# A helical minibinder against TolC

TolC is an outer membrane protein of Gram-negative bacteria (Pseudomonadota) that forms the exit channel of several efflux systems. The site considered here was a long helical surface on a fragment of it, where aliphatic side chains alternated with polar and charged ones.

Target sequence: MRQAVAESERAREALEAAQLELGSRVYEQYRAMTEGALRISALEQAVRSAEQVVKSSRMSFKGGVRSIVDVLNAEQQHVTALRDLAQARYAYLLAQVRLQSLAGKDRWATVDQANAYLTP

The 92-residue binder laid two helices and a loop along this surface.

Starting sequence: MSKKKKGKISEEDLEEIQEELDSLLKILDSYNSIIDDFIEAYKKKLKKKKDDDDEEDDEEDIKVLKKFNKKFEEDKKIIKQIKKEIDEEEKQ

The two are predicted to dock like this:
Amino acid sequence: MRQAVAESERAREALEAAQLELGSRVYEQYRAMTEGALRISALEQAVRSAEQVVKSSRMSFKGGVRSIVDVLNAEQQHVTALRDLAQARYAYLLAQVRLQSLAGKDRWATVDQANAYLTP
Amino acid sequence: MSKKKKGKISEEDLEEIQEELDSLLKILDSYNSIIDDFIEAYKKKLKKKKDDDDEEDDEEDIKVLKKFNKKFEEDKKIIKQIKKEIDEEEKQ
């Protein structure tokens, strides 16, 4: 009786500690995903802004008001923004997969199965 | 079609990003080609002209154009590295 109660209390404490650790890891991945979404939004704005600068620079170049260097600077900024956006989208997708894995039912089901084993 | 599996990025999403990166590589190749054409035009102008002032401006423009070619080649290297990382993630 007393030994079985003590083992039940240790199992509950181990389950509680595992749940807290998983919760902390899920929170960290949630933050990474939120920060990733903000980065994508900022880069989408940067792409739109760079595209307008390219259009303006090309028009000014055709009108003889700006040099080819101005056009090339604008083109470079546009390519950099597009590249950074693609990389940020990949990083965001990777963060989503990691969050789904940490929150996956297999981990919670394993904890639930261990708990069921300990309570005959 | 493959099964949907939690814990993996969908092949459709990865393919979409790869297509965007391939489009950027084509754009960068086009920029390098256009810049090479400008450099050749300036070199022809230099061979016909003998004014030192105009000649110095044209030589500086060639240097700037070559610098942009180098920048776009670096961009291609970065994009190819990103594509390689995505390919490696698919193989895990």

All structures and binding effects described here were predicted computationally, and none is an experimental finding. Each variant was made from the parent sequence, the best design up to that point, and compared with it. Target residues are marked as TolC's; all others are the binder's.

## The contact faces of the two helices

The first variant combined Leu28Phe, Tyr31Asp and Phe72Arg. In helix 1, Leu28 and Tyr31 had rested on TolC Val79, with the tyrosine also hydrogen-bonded to TolC Glu75; in helix 2, Phe72 had met TolC Gln76. The variant ranked far worse and could not be placed reliably on the target. Exchanging two aromatic rings for charges may have disrupted central packing.

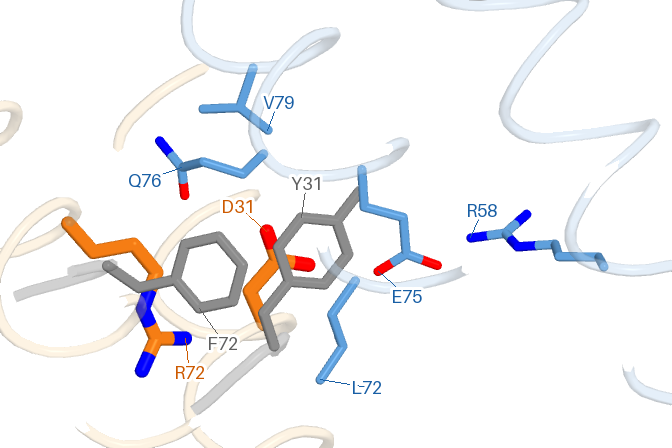
Tyr31Asp and Phe72Arg near TolC Arg58, Leu72, Glu75, Gln76 and Val79, with old side chains gray, new ones orange and target residues blue. In every panel, a dashed line is a polar contact in that particular model; the text counts only contacts that most of the models share.

Leu24Ala shortened a side chain lying against TolC Leu82 and Arg83, while Val64Phe and Glu85Arg replaced residues that grazed TolC Val69 and Tyr90, respectively. Predicted affinity was much lower. No dependable binding geometry emerged, although the loss of leucine's nonpolar surface was a plausible contributor.

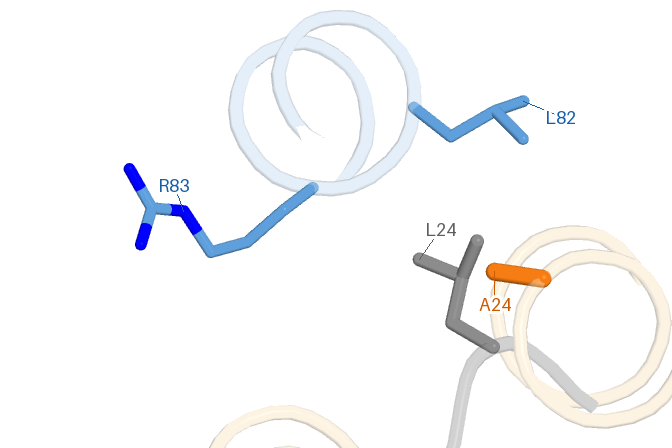
Leu24Ala beside TolC Leu82 and Arg83.

Phe72Tyr and Ile79Met altered helix 2 where it touched TolC Gln76 and Arg83. The pair was predicted to be severely damaging. With the binding mode uncertain, contacts offered no explanation, but the result suggested little tolerance for an added hydroxyl, a longer flexible chain, or both.

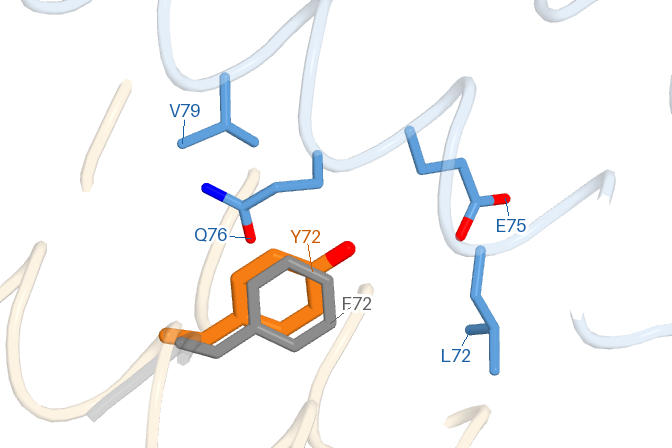
Phe72Tyr near TolC Leu72, Glu75, Gln76 and Val79.

Ile9Leu changed a loop residue nestled against TolC Leu93, Leu94 and Val97. It came with Leu14Met, opposite TolC Tyr90, and Leu21Asp, opposite TolC Ala86. This variant ranked far worse and yielded no trustworthy complex. Aspartate was the likeliest cause, since a carboxylate facing alanine would shed water without gaining a polar partner.

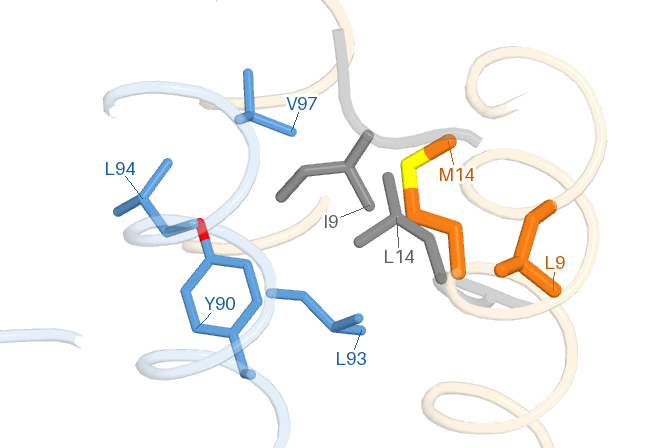
Ile9Leu and Leu14Met, laid onto the parent's pose, with TolC Tyr90, Leu93, Leu94 and Val97.

Ile17Leu, Ile27Gln and Phe68Leu followed. Ile17 had contacted TolC Arg89 and Tyr90, Ile27 had no regular partner, and Phe68 had covered TolC Val69, Leu72 and Asn73. Predicted affinity was higher, and all three mutations entered the parent sequence.

Leu17 retained TolC Tyr90, Gln27 brushed TolC Val79, and Leu68 lay against TolC Leu72, Asn73 and Gln76. Asp61 and Leu65 now reached TolC Val69, and Lys71 reached TolC Gln76, although Leu24 lost TolC Arg83. The smaller residue at position 68 may have let helix 2 settle closer, but its contribution was not isolated.

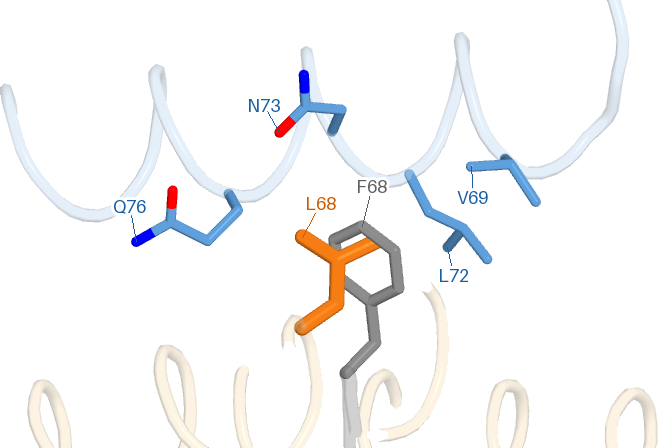
Phe68Leu with TolC Val69, Leu72, Asn73 and Gln76.

## The N-terminal loop and the polar center

Gly7Phe replaced a loop residue that skimmed TolC Val97, and Asp13Leu replaced one resting on TolC Leu93. The ranking was essentially unchanged, so the parent sequence was kept. Phe7 reached TolC Gln100 and Ser101, while Leu13 held the existing contact. Extra nonpolar surface at this edge apparently offered little.

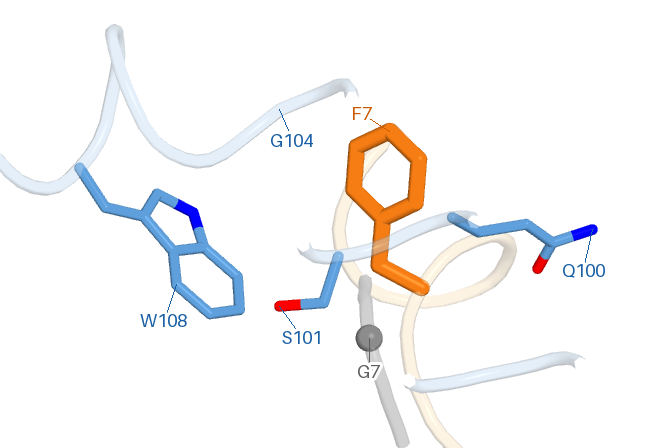
Gly7Phe near TolC Gln100, Ser101, Gly104 and Trp108, with the parent laid onto the new pose.

Ile35Arg was paired with Asp75Ser. Ile35 had leaned on TolC Leu72, and Asp75 had formed hydrogen bonds to TolC Gln76 and Thr80 and a salt bridge with TolC Arg83. Predicted affinity was far lower. Arg35 still touched the leucine, but Ser75 kept only the bond to TolC Gln76. Tyr31 also lost its hydrogen bond, and Leu65 its packing. Removing the arginine's acidic partner probably contributed.

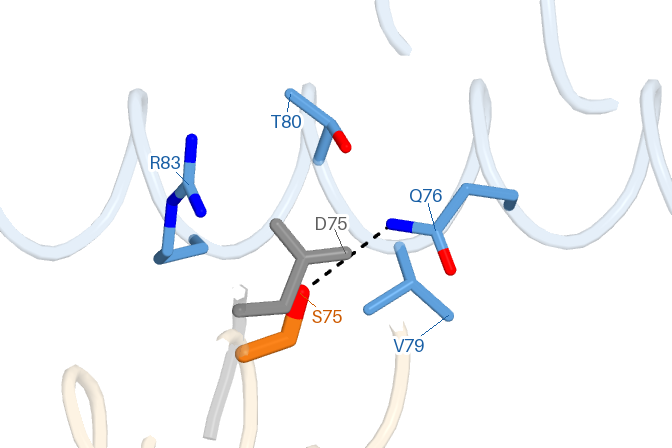
Asp75Ser with TolC Gln76, Val79, Thr80 and Arg83.

Gly7Ile and Leu14Tyr enlarged the glycine near TolC Val97 and the leucine on TolC Tyr90. They were predicted to be tolerated, without benefit, and were not retained. Neither new side chain held a steady contact. Gains elsewhere, including a salt bridge from Glu89 to TolC Arg98, may have offset losses such as the bond from Asp75 to TolC Thr80.

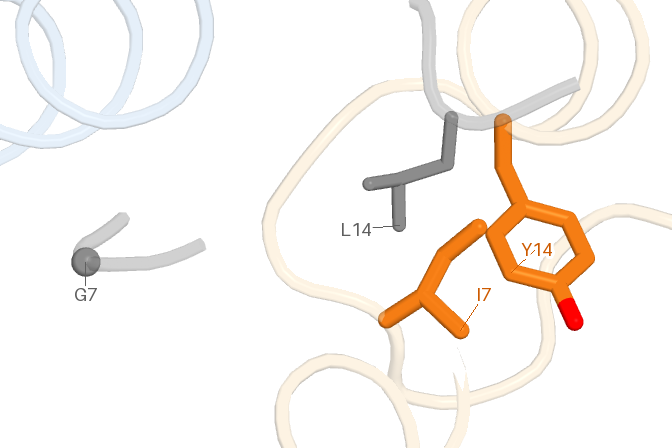
Gly7Ile and Leu14Tyr, with the parent laid onto the new pose and no target residue near enough to draw.

Asp75Ala removed the carboxylate that engaged TolC Gln76, Thr80 and Arg83, while Glu89Asp shortened a residue at the fringe of TolC Tyr90 and Leu94. The variant ranked much worse. Ala75 only grazed the arginine, and a new hydrogen bond from Asp89 to TolC Tyr90 apparently could not compensate. As with serine, the lost salt bridge was a likely cause.

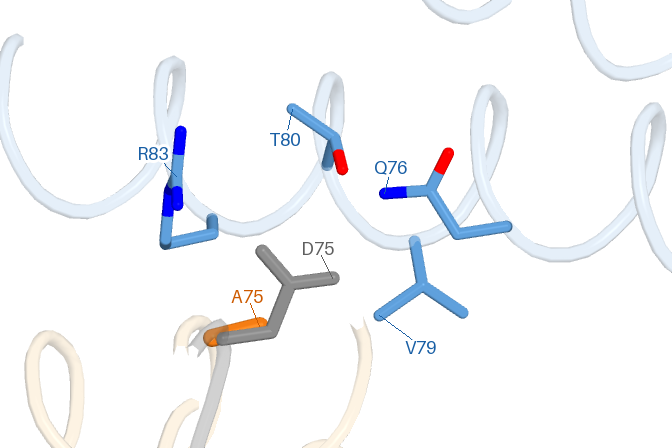
Asp75Ala with TolC Gln76, Val79, Thr80 and Arg83.

## Helix 2 along TolC Leu72 and Arg83

Ile35Phe and Ile78Leu changed residues touching TolC Leu72 and Arg83, respectively, and Glu89Asp again shortened the acid near TolC Tyr90 and Leu94. Together they were predicted to be strongly damaging. Phe35 and Leu78 kept their partners, whereas Asp89 had none. Ile9 lost TolC Tyr90 and Leu68 lost TolC Leu72, but Ile82 and Phe38 picked up those same residues, so the contacts did not clearly explain the decline.

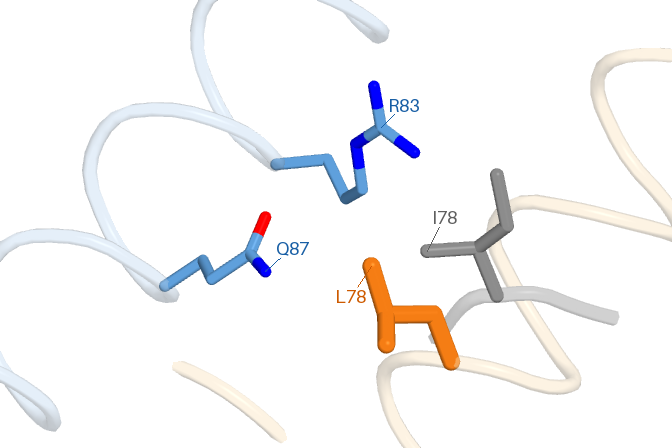
Ile78Leu beside TolC Arg83 and Gln87.

Asp61Glu, Lys71Ile and Ile79Phe spanned helix 2, at positions contacting TolC Val69, Gln76 and Arg83 in turn. Predicted affinity was much lower. All three contacts survived, and Phe79 added TolC Leu82. Despite further central packing, Ile9 lost TolC Tyr90 and Leu94, and Leu68 lost TolC Asn73. As the earlier methionine also hinted, isoleucine's shape at position 79 may have helped seat the binder.

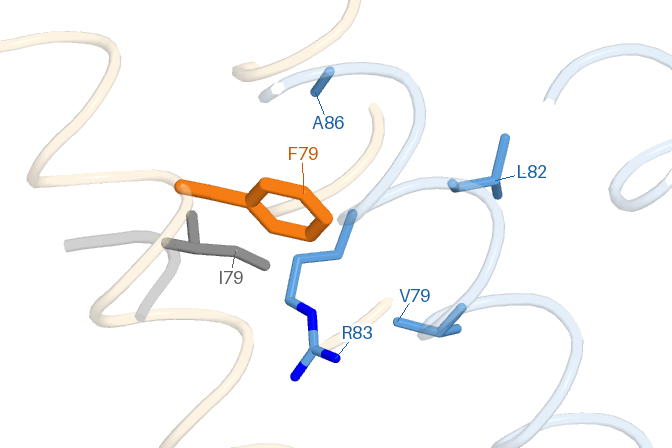
Ile79Phe with TolC Val79, Leu82, Arg83 and Ala86.

Leu68Arg replaced the leucine against TolC Leu72, Asn73 and Gln76, and Ile86Val trimmed a residue on TolC Tyr90. The pair ranked far worse. Val86 kept its contact, but Arg68 traded its packing for a hydrogen bond to TolC Asn73. Hydrogen bonds from Tyr31 to TolC Glu75 and from Asp75 to TolC Thr80 also disappeared. A long, charged chain probably suited the neighborhood of TolC Leu72 poorly.

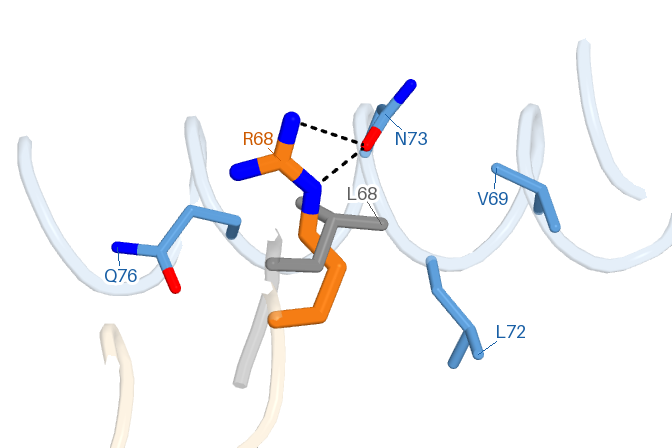
Leu68Arg with TolC Val69, Leu72, Asn73 and Gln76.

Asp75Glu lengthened the acid bonded to TolC Gln76, Thr80 and Arg83, and Ile78Leu reshaped a neighbor on the same arginine. The combination was predicted to be advantageous and became the parent sequence.

The binder's Glu75 kept the salt bridge and the hydrogen bond to TolC Thr80, though not that to TolC Gln76, and packed against TolC Val79, Thr80 and Arg83. Ile82 joined Leu78 on the arginine, while Asp61 lost TolC Val69 and Leu68 lost TolC Gln76. Glutamate's extra methylene plausibly added packing while preserving the charge pair, although Leu78 may have shared the credit.

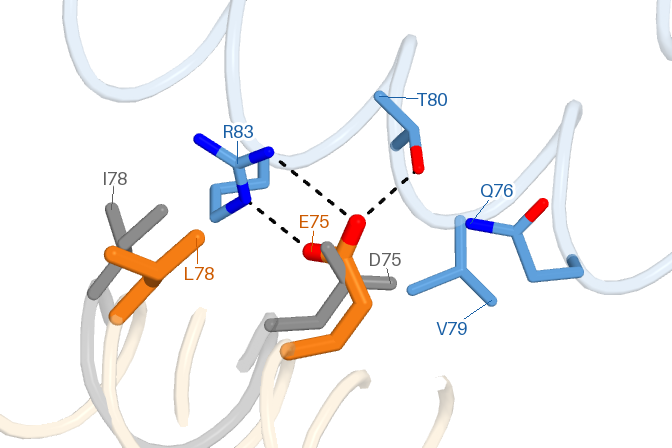
Asp75Glu and Ile78Leu with TolC Gln76, Val79, Thr80 and Arg83.

## The surface from TolC Ile68 to Thr80

Leu28Ile altered a contact with TolC Val79, alongside Lys4Ala and Ile34Thr at positions without steady target partners. The variant ranked better, and all three mutations were carried forward. Ile28 stayed on the valine, while Ala4 and Thr34 remained unengaged. Leu21 gained TolC Ala86 and Leu24 gained TolC Val79 and Arg83, though Tyr31 lost its hydrogen bond. Helix 1 may have settled more snugly, through any of the three changes.

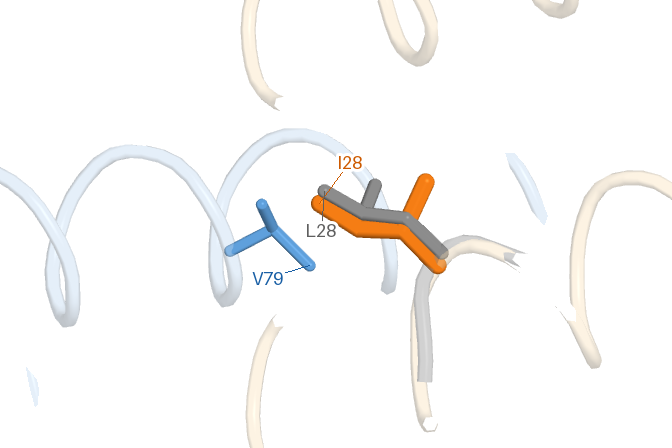
Leu28Ile beside TolC Val79.

Tyr31Phe, Phe72Trp and Ile86Leu came next. Both aromatic residues had touched TolC Glu75 and Val79, Phe72 had also met TolC Gln76, and Ile86 had rested on TolC Tyr90. Predicted affinity was lower. Trp72 and Leu86 retained their partners, but Phe31 lost the valine, and Leu21, Leu24 and Leu68 gave up some packing. The bulky indole may have displaced its neighbors.

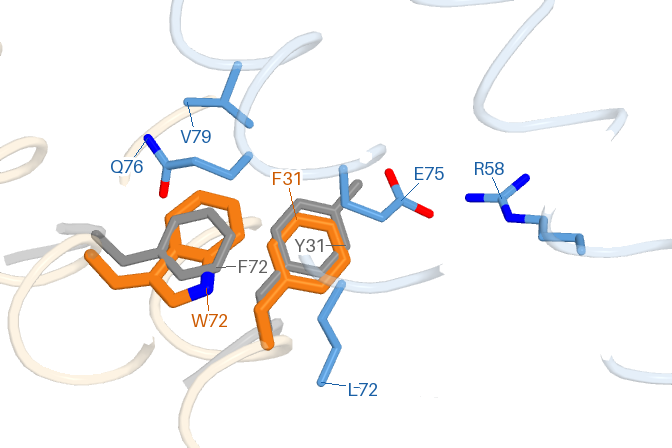
Phe72Trp and Tyr31Phe near TolC Arg58, Leu72, Glu75, Gln76 and Val79.

Tyr31Trp enlarged the ring on TolC Glu75 and Val79, Leu65Phe enlarged the residue on TolC Val69, and Leu68Glu put an acid opposite TolC Leu72, Asn73 and Gln76. This variant ranked worse. Trp31 now touched TolC Leu72 and Glu75, Phe65 moved to TolC Ile68 and Leu72, and Glu68 retained only the leucine. As with arginine, charge at position 68 was a plausible liability.

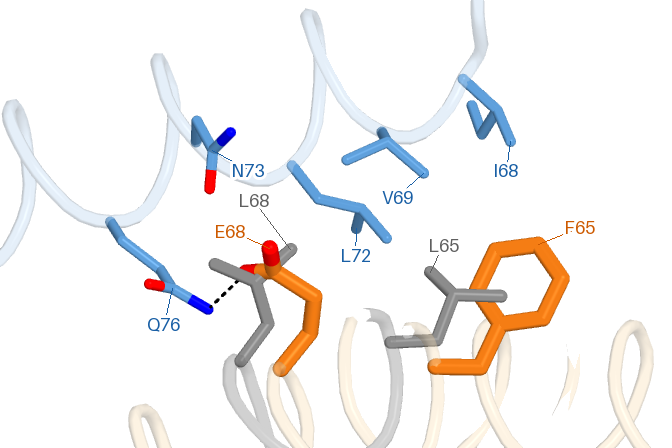
Leu68Glu and Leu65Phe with TolC Ile68, Val69, Leu72, Asn73 and Gln76.

Tyr31Asn removed the ring on TolC Glu75 and Val79, Phe38Ser removed the one on TolC Ile68, and Asp61Glu extended a residue now lacking a regular partner. Predicted affinity was about the same, and the parent sequence stood. Asn31 contacted TolC Leu72 and Glu75, Ser38 and Glu61 merely brushed the target, and Thr34 gained TolC Leu72. Neither ring appeared essential in this combination.

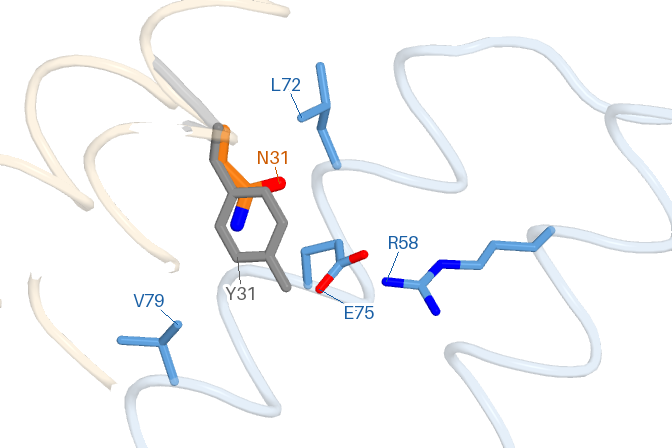
Tyr31Asn near TolC Arg58, Leu72, Glu75 and Val79.

Tyr31Phe, opposite TolC Glu75 and Val79, was then combined with Glu75Lys and Glu85Met. The binder's Glu75 had engaged TolC Val79, Thr80 and Arg83, and Glu85 had met TolC Tyr90 through packing and a backbone hydrogen bond. The set was predicted to be highly damaging. The binder shifted, Phe31 kept its partners, and Met85 disengaged. Lys75 still hydrogen-bonded to TolC Thr80, but the salt bridge was gone, probably replaced by repulsion from the arginine.

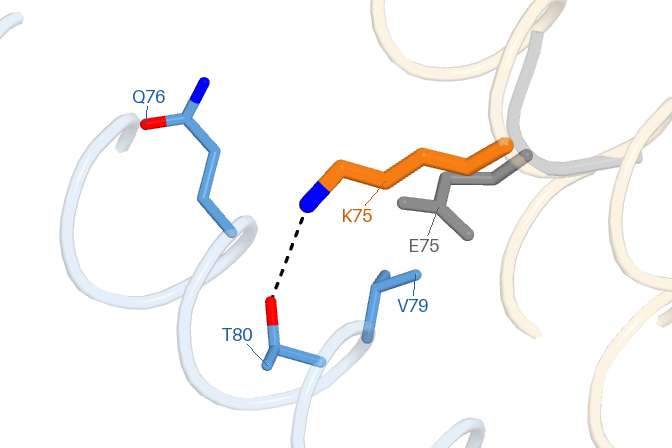
Glu75Lys near TolC Gln76, Val79 and Thr80, with the parent laid onto the new pose.

## The interface as a whole

The best design carried Lys4Ala, Ile17Leu, Ile27Gln, Leu28Ile, Ile34Thr, Phe68Leu, Asp75Glu and Ile78Leu. It ranked far better than the starting sequence, and its interface was predicted with confidence.

Final sequence: MSKAKKGKISEEDLEELQEELDSLLKQIDSYNSTIDDFIEAYKKKLKKKKDDDDEEDDEEDIKVLKKLNKKFEEEKKLIKQIKKEIDEEEKQ

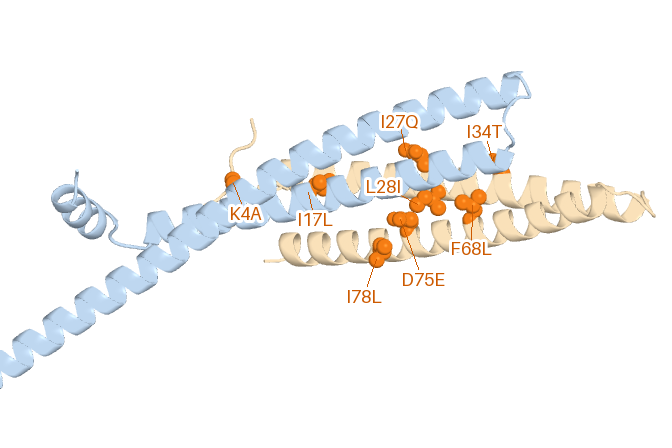
The final complex, with TolC pale blue, the binder pale orange and side chains that differ from the start as orange spheres.

Because mutations always came in groups, preferences at single positions remained inferences. The predictions favored an acid at binder position 75 to pair with TolC Arg83, best as glutamate alongside Leu78, with Ile79 and Ile82 also against the arginine. They favored a nonpolar face on either side: Leu68 by TolC Leu72, Phe72 over TolC Gln76 and Val79, Leu21, Leu24 and Ile28 along the middle, and Ile9, Leu17 and Ile86 around TolC Tyr90.

Positions 7, 13, 14, 31 and 38 accepted some substitutions without predicted gain. The predictions argued against neutral or positive residues at 75, charges at 21, 68 or 72, truncation of Leu24, larger rings at 72, and replacement of Ile35 or Ile79. Overall, they favored modest changes of shape that preserved both the central salt bridge and the packing along the helices.